Nanobody design against a DUF3006 domain

The site on this DUF3006 domain-containing protein from Gammaproteobacteria posed a mixed chemical problem: aromatic rings to cover, strand backbone to pair with, and acidic groups that are costly to bury without partners. All structures and outcomes here came from model predictions, not from experiments.

Target: MKFDMSIDDNYASFIDKESGEAVFVESFDNVDFEVRIGTVTDSQEAGIIRAKTSDELNTKLEEVFRKFKGK

Starting nanobody: EVQLQASGGGLVQAGGSLRLSCAASGSIIGSYLVAWYRQSPGKERELVAKSGPFGTSYADSVKGRFTISNDAAKNTVDLQMNSLKPEDTAVYYCNAAPASGNSRESDPNSVWGQGTQVTVSS

Modelled complex:
């Protein structure tokens, strides 16, 4: 799963059509980004990311996703 | 193909109410995630209210005063604004992004409606 959210986006979804895995991100202040992980219909809270750049945000999204999968 | 039209803006006294509507030319409820944004002069556009995987979400500045809701009969997503303050004065925009697949507000395939001016006098 590739993460390419902009730091200026207030929301994003990343859906793997083959596996059904989904990551949802929402932020009102563009400093703290709430993350949910699961499927489109059944997701759970996966934490809050604090980031100042798009690169930092996407790196942390990949880390949170990897941790969620338990590898 | 979905086209959006935001309406319901106007001039209102502080403490008053307005109801904004985001009308769609195609089926929007269940197919799109819809959000309301606003932009005041000299400020960046800000997310006000959103429906989606997090449920209905609101900016802290409007929580308890604004309510986003669907009207399936009219095929609209509405924003009820109560207890309006002069600080709520802005152009209000609705945005729709596909509910399936990858999406974000910066996606060139996301859909924006025309803005509607809300002016709250003291």
């Amino acid at each position: 799963m590739k993460f390419d959210m902009s730091i200026d986006d207030n929301y994003a979804s990343f859906i793997d059509k083959e596996s059904g895995e989904a990551v949802f991100v929402e932020s009102f202040d563009n400093v703290d980004f709430e993350v949910r992980i699961g499927t489109v219909t059944d997701s759970q809270e996966a934490g809050i990311i604090r980031a100042k750049t798009s690169d930092e945000l996407n790196t942390k999204l990949e880390e949170v996703f990897r941790k969620f999968k338990g590898k | 193909e979905v086209q959006l039209q935001a309406s319901g803006g106007g001039l209102v006294q502080a403490g008053g109410s307005l109801r904004l509507s985001c009308a769609a030319s195609g089926s929007i409820i269940g197919s799109y995630l819809v959000a309301w944004y606003r932009q005041s002069p000299g400020k960046e556009r800000e997310l006000v209210a959103k429906s989606g995987p997090f449920g209905t979400s609101y900016a802290d500045s409007v929580k308890g005063r604004f309510t986003i809701s669907n009207d399936a009969a009219k095929n609209t997503v509405d924003l009820q604004m109560n207890s309006l303050k002069p600080e709520d004065t802005a152009v209000y925009y609705c945005n729709a992004a596909p509910a399936s697949g990858n999406s974000r507000e910066s996606d060139p395939n996301s859909v924006w409606g025309q803005g509607t001016q809300v002016t709250v006098s003291s």

Numbering runs sequentially along each chain rather than by an antibody scheme. Changed residues are the binder's, and the residues they contact are the target's. Each step was made on the current lead, initially the starting nanobody.

Step 1. S57T, S103T and S106R replaced three serines. In CDR2, S57 had hydrogen-bonded to target E26 and rested on F28; in CDR3, S103 had paired backbones with S13, and S106 had hydrogen-bonded to D9. In this model, the changes appeared to leave the binder worse at binding. No reliable pose emerged, so the cause remained unclear.

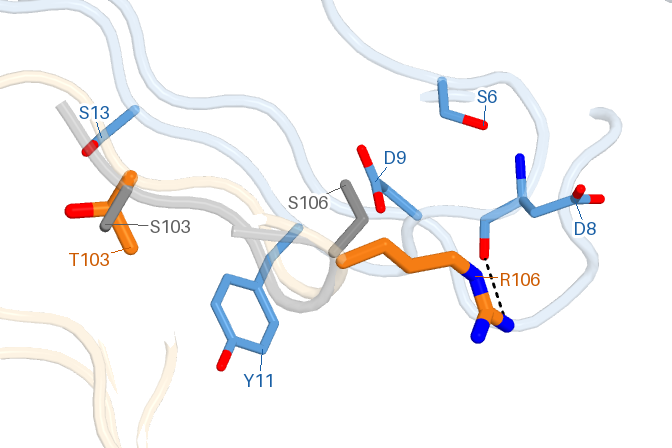
S106R and S103T near target D8, D9, Y11 and S13, with old side chains gray, new ones orange and target residues blue. Throughout, dashed lines are the polar contacts of just the one model drawn; only those that persist from model to model count as bonds in the text.

Step 2. L33V, P53W and S100T spanned all three CDRs. L33 had lacked a steady contact, P53 had touched target F24, and S100 had grazed I15. Per the model, binding moved upward, and this became the current lead. W53 spread across Y11, S13 and F24, T100 reached V40, and binder K50 gained a salt bridge to E26. The broad indole plausibly covered the strands better than proline, though its share was not isolated.

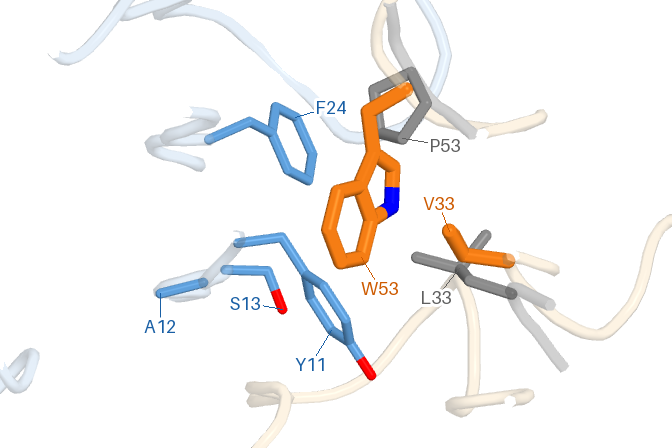
P53W and L33V with target Y11, S13 and F24.

Step 3. A99P, T100S and R104K altered CDR3. A99 had brushed target I15 and V40, T100 had touched V40, and R104 had bonded to D4 while lying against D9, A12 and F14. For this variant, predicted affinity declined. K104 kept the D4 salt bridge but missed F14, S100 left V40, and binder G101 lost its bond to S13. Preserving the charge apparently did not preserve the loop's fit.

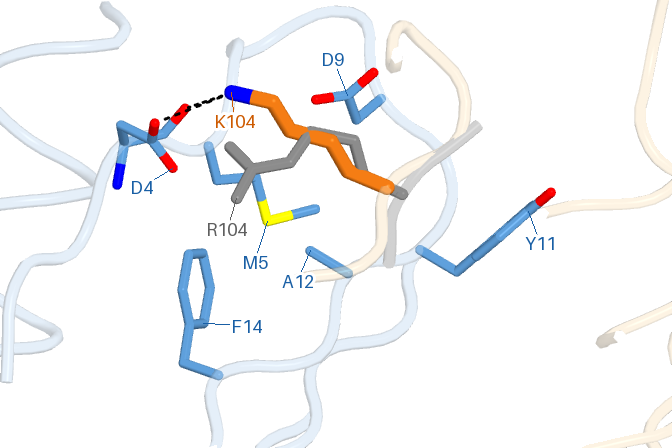
R104K with target D4, D9, A12 and F14.

Step 4. F54L came with A99S and S103A. In CDR2, F54 had covered target F24 through E26 and E34 through R36; A99 had grazed I15 and V40, and S103 had paired with S13. The predicted outcome for target engagement was a loss. A103 kept the backbone pairing, but L54 reached only F24 and R36, and binder W53 left Y11. Reduced aromatic coverage was a likely contributor.

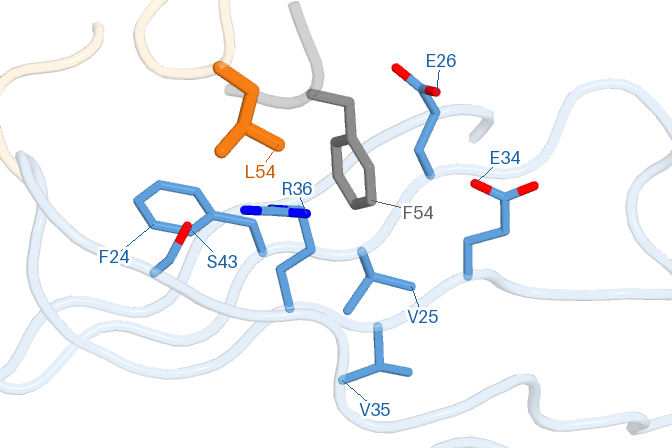
F54L with target F24, E26, E34 and R36.

Step 5. K50N, F54I and N95K replaced the salt bridge to target E26, the ring over F24 and R36, and a hydrogen-bond partner of Y11, respectively. The model suggested that these changes left a poorer binder. N50 still hydrogen-bonded to E26, but K95 scarcely reached Y11, and I54 touched only F24 and R36. Like leucine, isoleucine offered no flat face, which may have mattered.

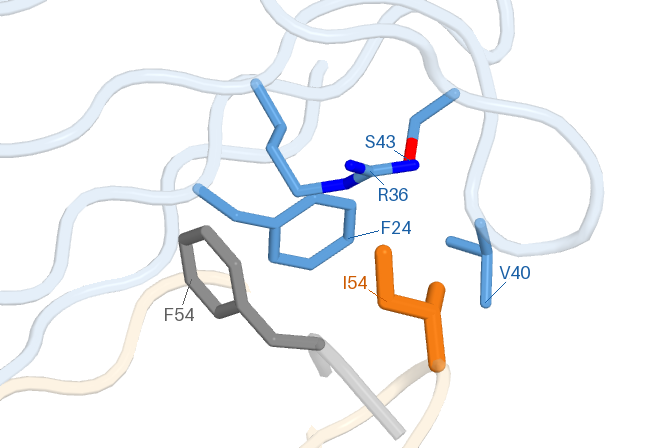
F54I near target F24 and R36, with the old binder laid onto the new pose.

Step 6. Y58N and S106N changed a CDR2 residue that had skimmed target F28 and a serine that had bonded to D9 through both backbone and side chain. Modelled binding moved downward from the current lead. N58 still skimmed F28, while N106 lost the backbone bond. Serine's compact hydroxyl probably suited this acidic loop better.

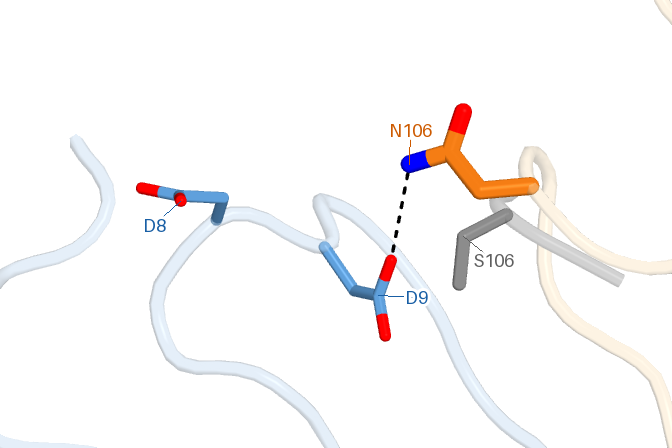
S106N beside target D8 and D9.

Step 7. K50N was combined with G101A and E105D. K50 had formed a salt bridge with target E26, G101 had bonded to S13 through its backbone, and E105 had lain against N10 and Y11, near the like-charged D9. Predicted affinity improved, making this the current lead. N50 hydrogen-bonded to E26, A101 kept the S13 bond, and D105 bonded to the backbones of both N10 and Y11. The shorter acid may have placed its carboxylate better, despite remaining near D9.

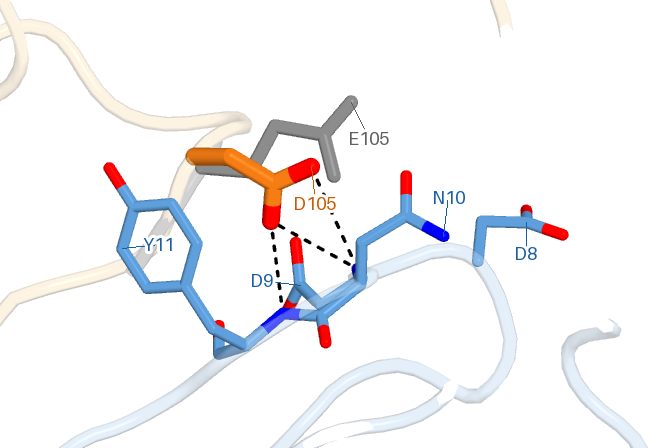
E105D with target D9, N10 and Y11.

Step 8. N50P, R104K and D105Y replaced residues bonded to target E26, D4 and the N10–Y11 backbone, respectively. The computed outcome was a large loss of engagement. The model found no dependable pose. Proline could not donate a hydrogen bond, and tyrosine was far bulkier than aspartate, but neither explanation could be checked.

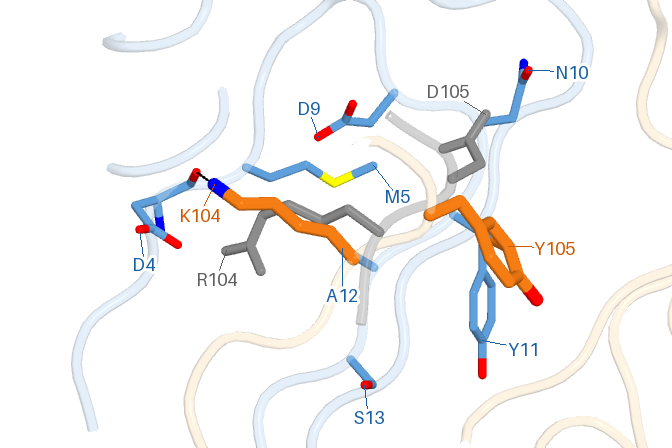
R104K and D105Y near target D4, D9, N10 and Y11.

Step 9. Y58I and S103L put aliphatic side chains where tyrosine had grazed target F28 and serine had paired with S13. In this model, the binder appeared far worse at binding. L103 kept the pairing and reached Y11, but binder A97 lost Y11 and framework Y37 lost N10. Leucine may have disturbed its neighbours, although these shifts hardly explained so large a drop.

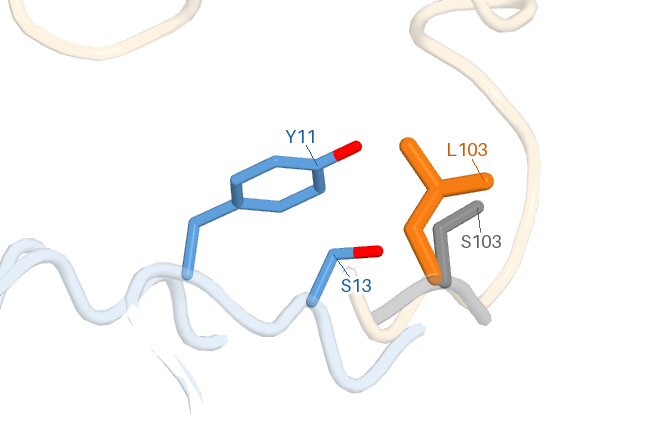
S103L with target Y11 and S13.

Step 10. W53L, S103R and D105R came together. W53 had covered target Y11, S13 and F24, S103 had paired with S13, and D105 had bonded to the N10–Y11 backbone. Per the model, binding moved sharply downward. L53 retained only F24, R103 touched Y11 but lost one S13 bond, and R105 merely brushed D9. Positive charge near the acidic loop apparently could not make up for lost bonds and packing.

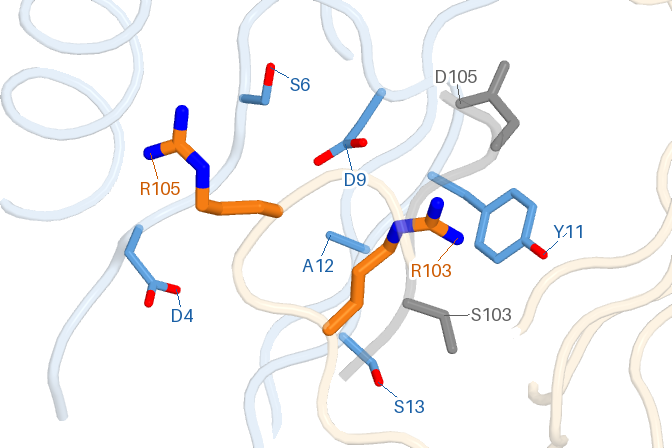
D105R and S103R near target D9, Y11 and S13, with the old binder laid onto the new pose.

Step 11. F54W and S103Y enlarged the ring spanning target F24 through R36 and the serine paired with S13. Predicted affinity improved, and the variant became the current lead. W54 touched Y11, F24 and R36, while Y103 lay against Y11 and kept the pairing. Binder W53 traded Y11 and S13 for V40, and D105 gained a backbone-to-backbone bond with Y11. Enclosing Y11 with aromatic rings may have helped, but neither change was tested alone.

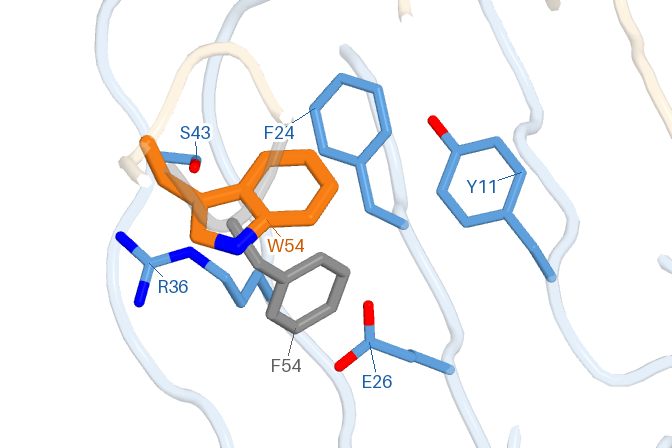
F54W with target Y11, F24 and R36, with the old binder laid onto the new pose.

Step 12. V33L and V34M in CDR1 accompanied T100G. V33 had touched target Y11, V34 had lacked a steady contact, and T100 had grazed I15 and K17. The modelled result for engagement was a loss. L33 kept Y11 and M34 found no partner, while binder N102 left F14 and S106 lost its packing against D8 and D9. Glycine may have loosened CDR3.

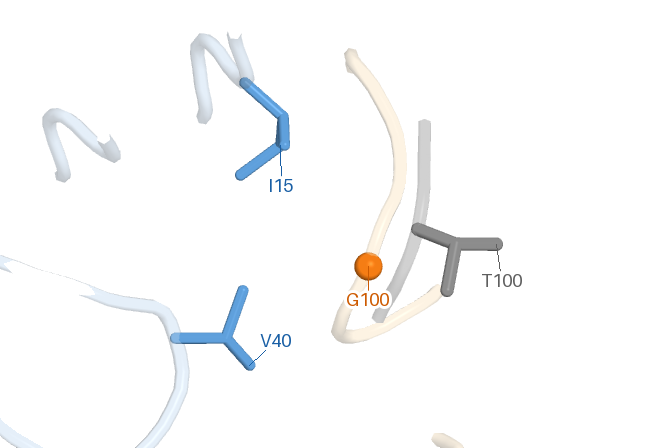
T100G near target I15 and V40.

Step 13. W54F and D105E restored two starting residues. W54 had touched target Y11, F24 and R36, and D105 had bonded to the N10–Y11 backbone. The model left this binder looking much worse at binding. F54 regained its wider footprint but lost Y11, and E105 lost both its packing and its backbone pairing with Y11. A close fit around Y11 seemed to matter more than breadth of contact.

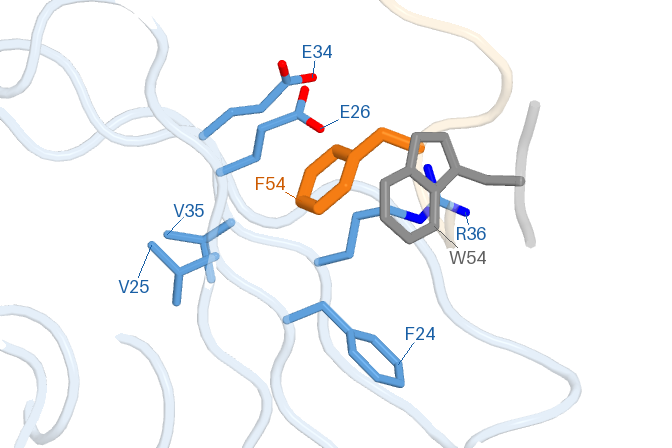
W54F near target F24, E26, E34 and R36, with the old binder laid onto the new pose.

Step 14. A59R, Y103V and S106F replaced residues that had touched target F28, Y11 and S13, and D8 and D9, respectively. Computed binding fell far below the current lead. R59 added a bond to the F28 backbone and V103 kept tyrosine's contacts, but F106 held none steadily. Losing the hydrogen bonds to D9 was a likely cost.

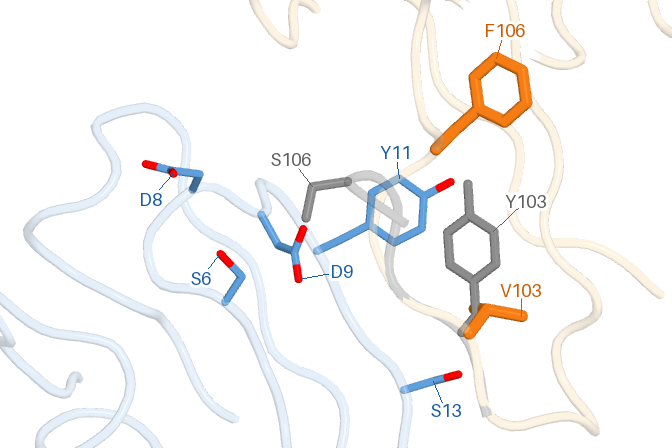
Y103V and S106F near target D8, D9, Y11 and S13.

Step 15. V33L and T100G were tried without V34M, again replacing the contact with target Y11 and the light touch on I15 and K17. Predicted affinity declined. L33 only grazed Y11, and binder N102 again left F14. The methionine was therefore not needed for a loss, and a looser CDR3 remained plausible.

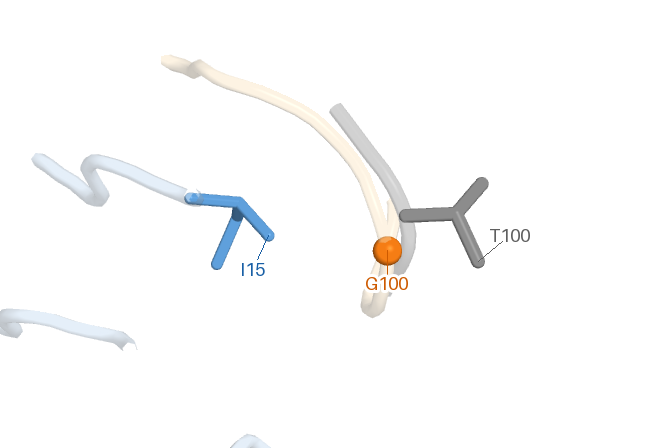
T100G beside target I15.

Step 16. V33Y, S57E and R104H were combined. V33 had touched target Y11, S57 had hydrogen-bonded to E26, and R104 had bonded to the D4 backbone. The predicted effect on engagement was a heavy loss. Y33 reached E26 and H104 bonded to D4 and D9, but E57 lost the E26 bond. Placing an acid near E26 while removing a positive charge near D4 probably outweighed the new contacts.

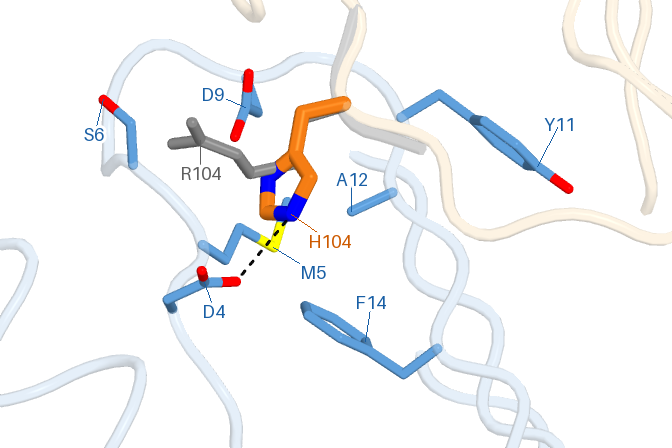
R104H with target D4, D9 and F14.

Step 17. W54Y, A97W and D105N changed three residues that had all touched target Y11. In this model, the binder appeared far worse at binding. N105 kept the backbone bonds and removed the like-charge pairing with D9, yet all three side chains lost their packing on Y11. Tryptophan may have been too large for position 97, although the three effects could not be separated.

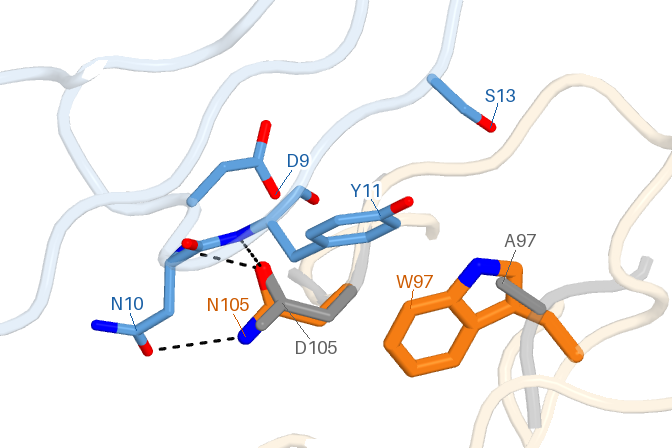
D105N and A97W near target D9, N10 and Y11.

The best design came from step 11 and carried L33V, K50N, P53W, F54W, S100T, G101A, S103Y and E105D. Its predicted binding was far better than the start's, with moderate confidence in the interface.

Final nanobody: EVQLQASGGGLVQAGGSLRLSCAASGSIIGSYVVAWYRQSPGKERELVANSGWWGTSYADSVKGRFTISNDAAKNTVDLQMNSLKPEDTAVYYCNAAPATANYRDSDPNSVWGQGTQVTVSS

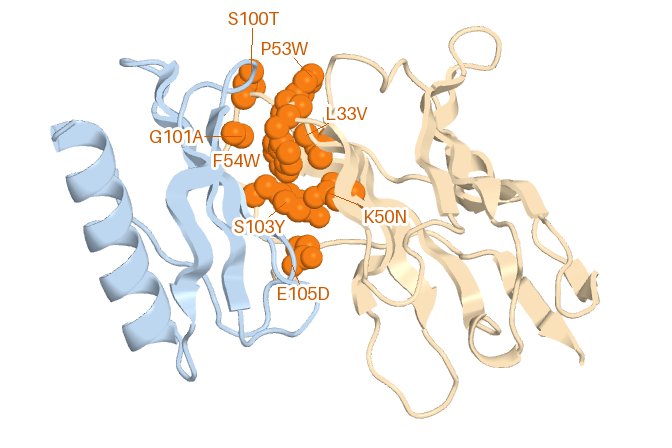
The final complex, with the target pale blue, the binder pale orange and side chains that differ from the start as orange spheres.

The predictions favored surrounding target Y11 with binder W54 and Y103, small V33 and A97, and the short acid D105, while W53 and W54 covered F24. They favored CDR3 backbone pairing with Y11 and S13, arginine at 104 toward D4, serine at 106 toward D9, and neutral hydrogen-bond donors at 50 and 57 toward E26. They disfavored variants with aliphatic residues at 54, an acid at 57, bulk at 97 or 106, glycine at 100, or a replacement for D105. Because changes always came in groups, each preference remained an inference.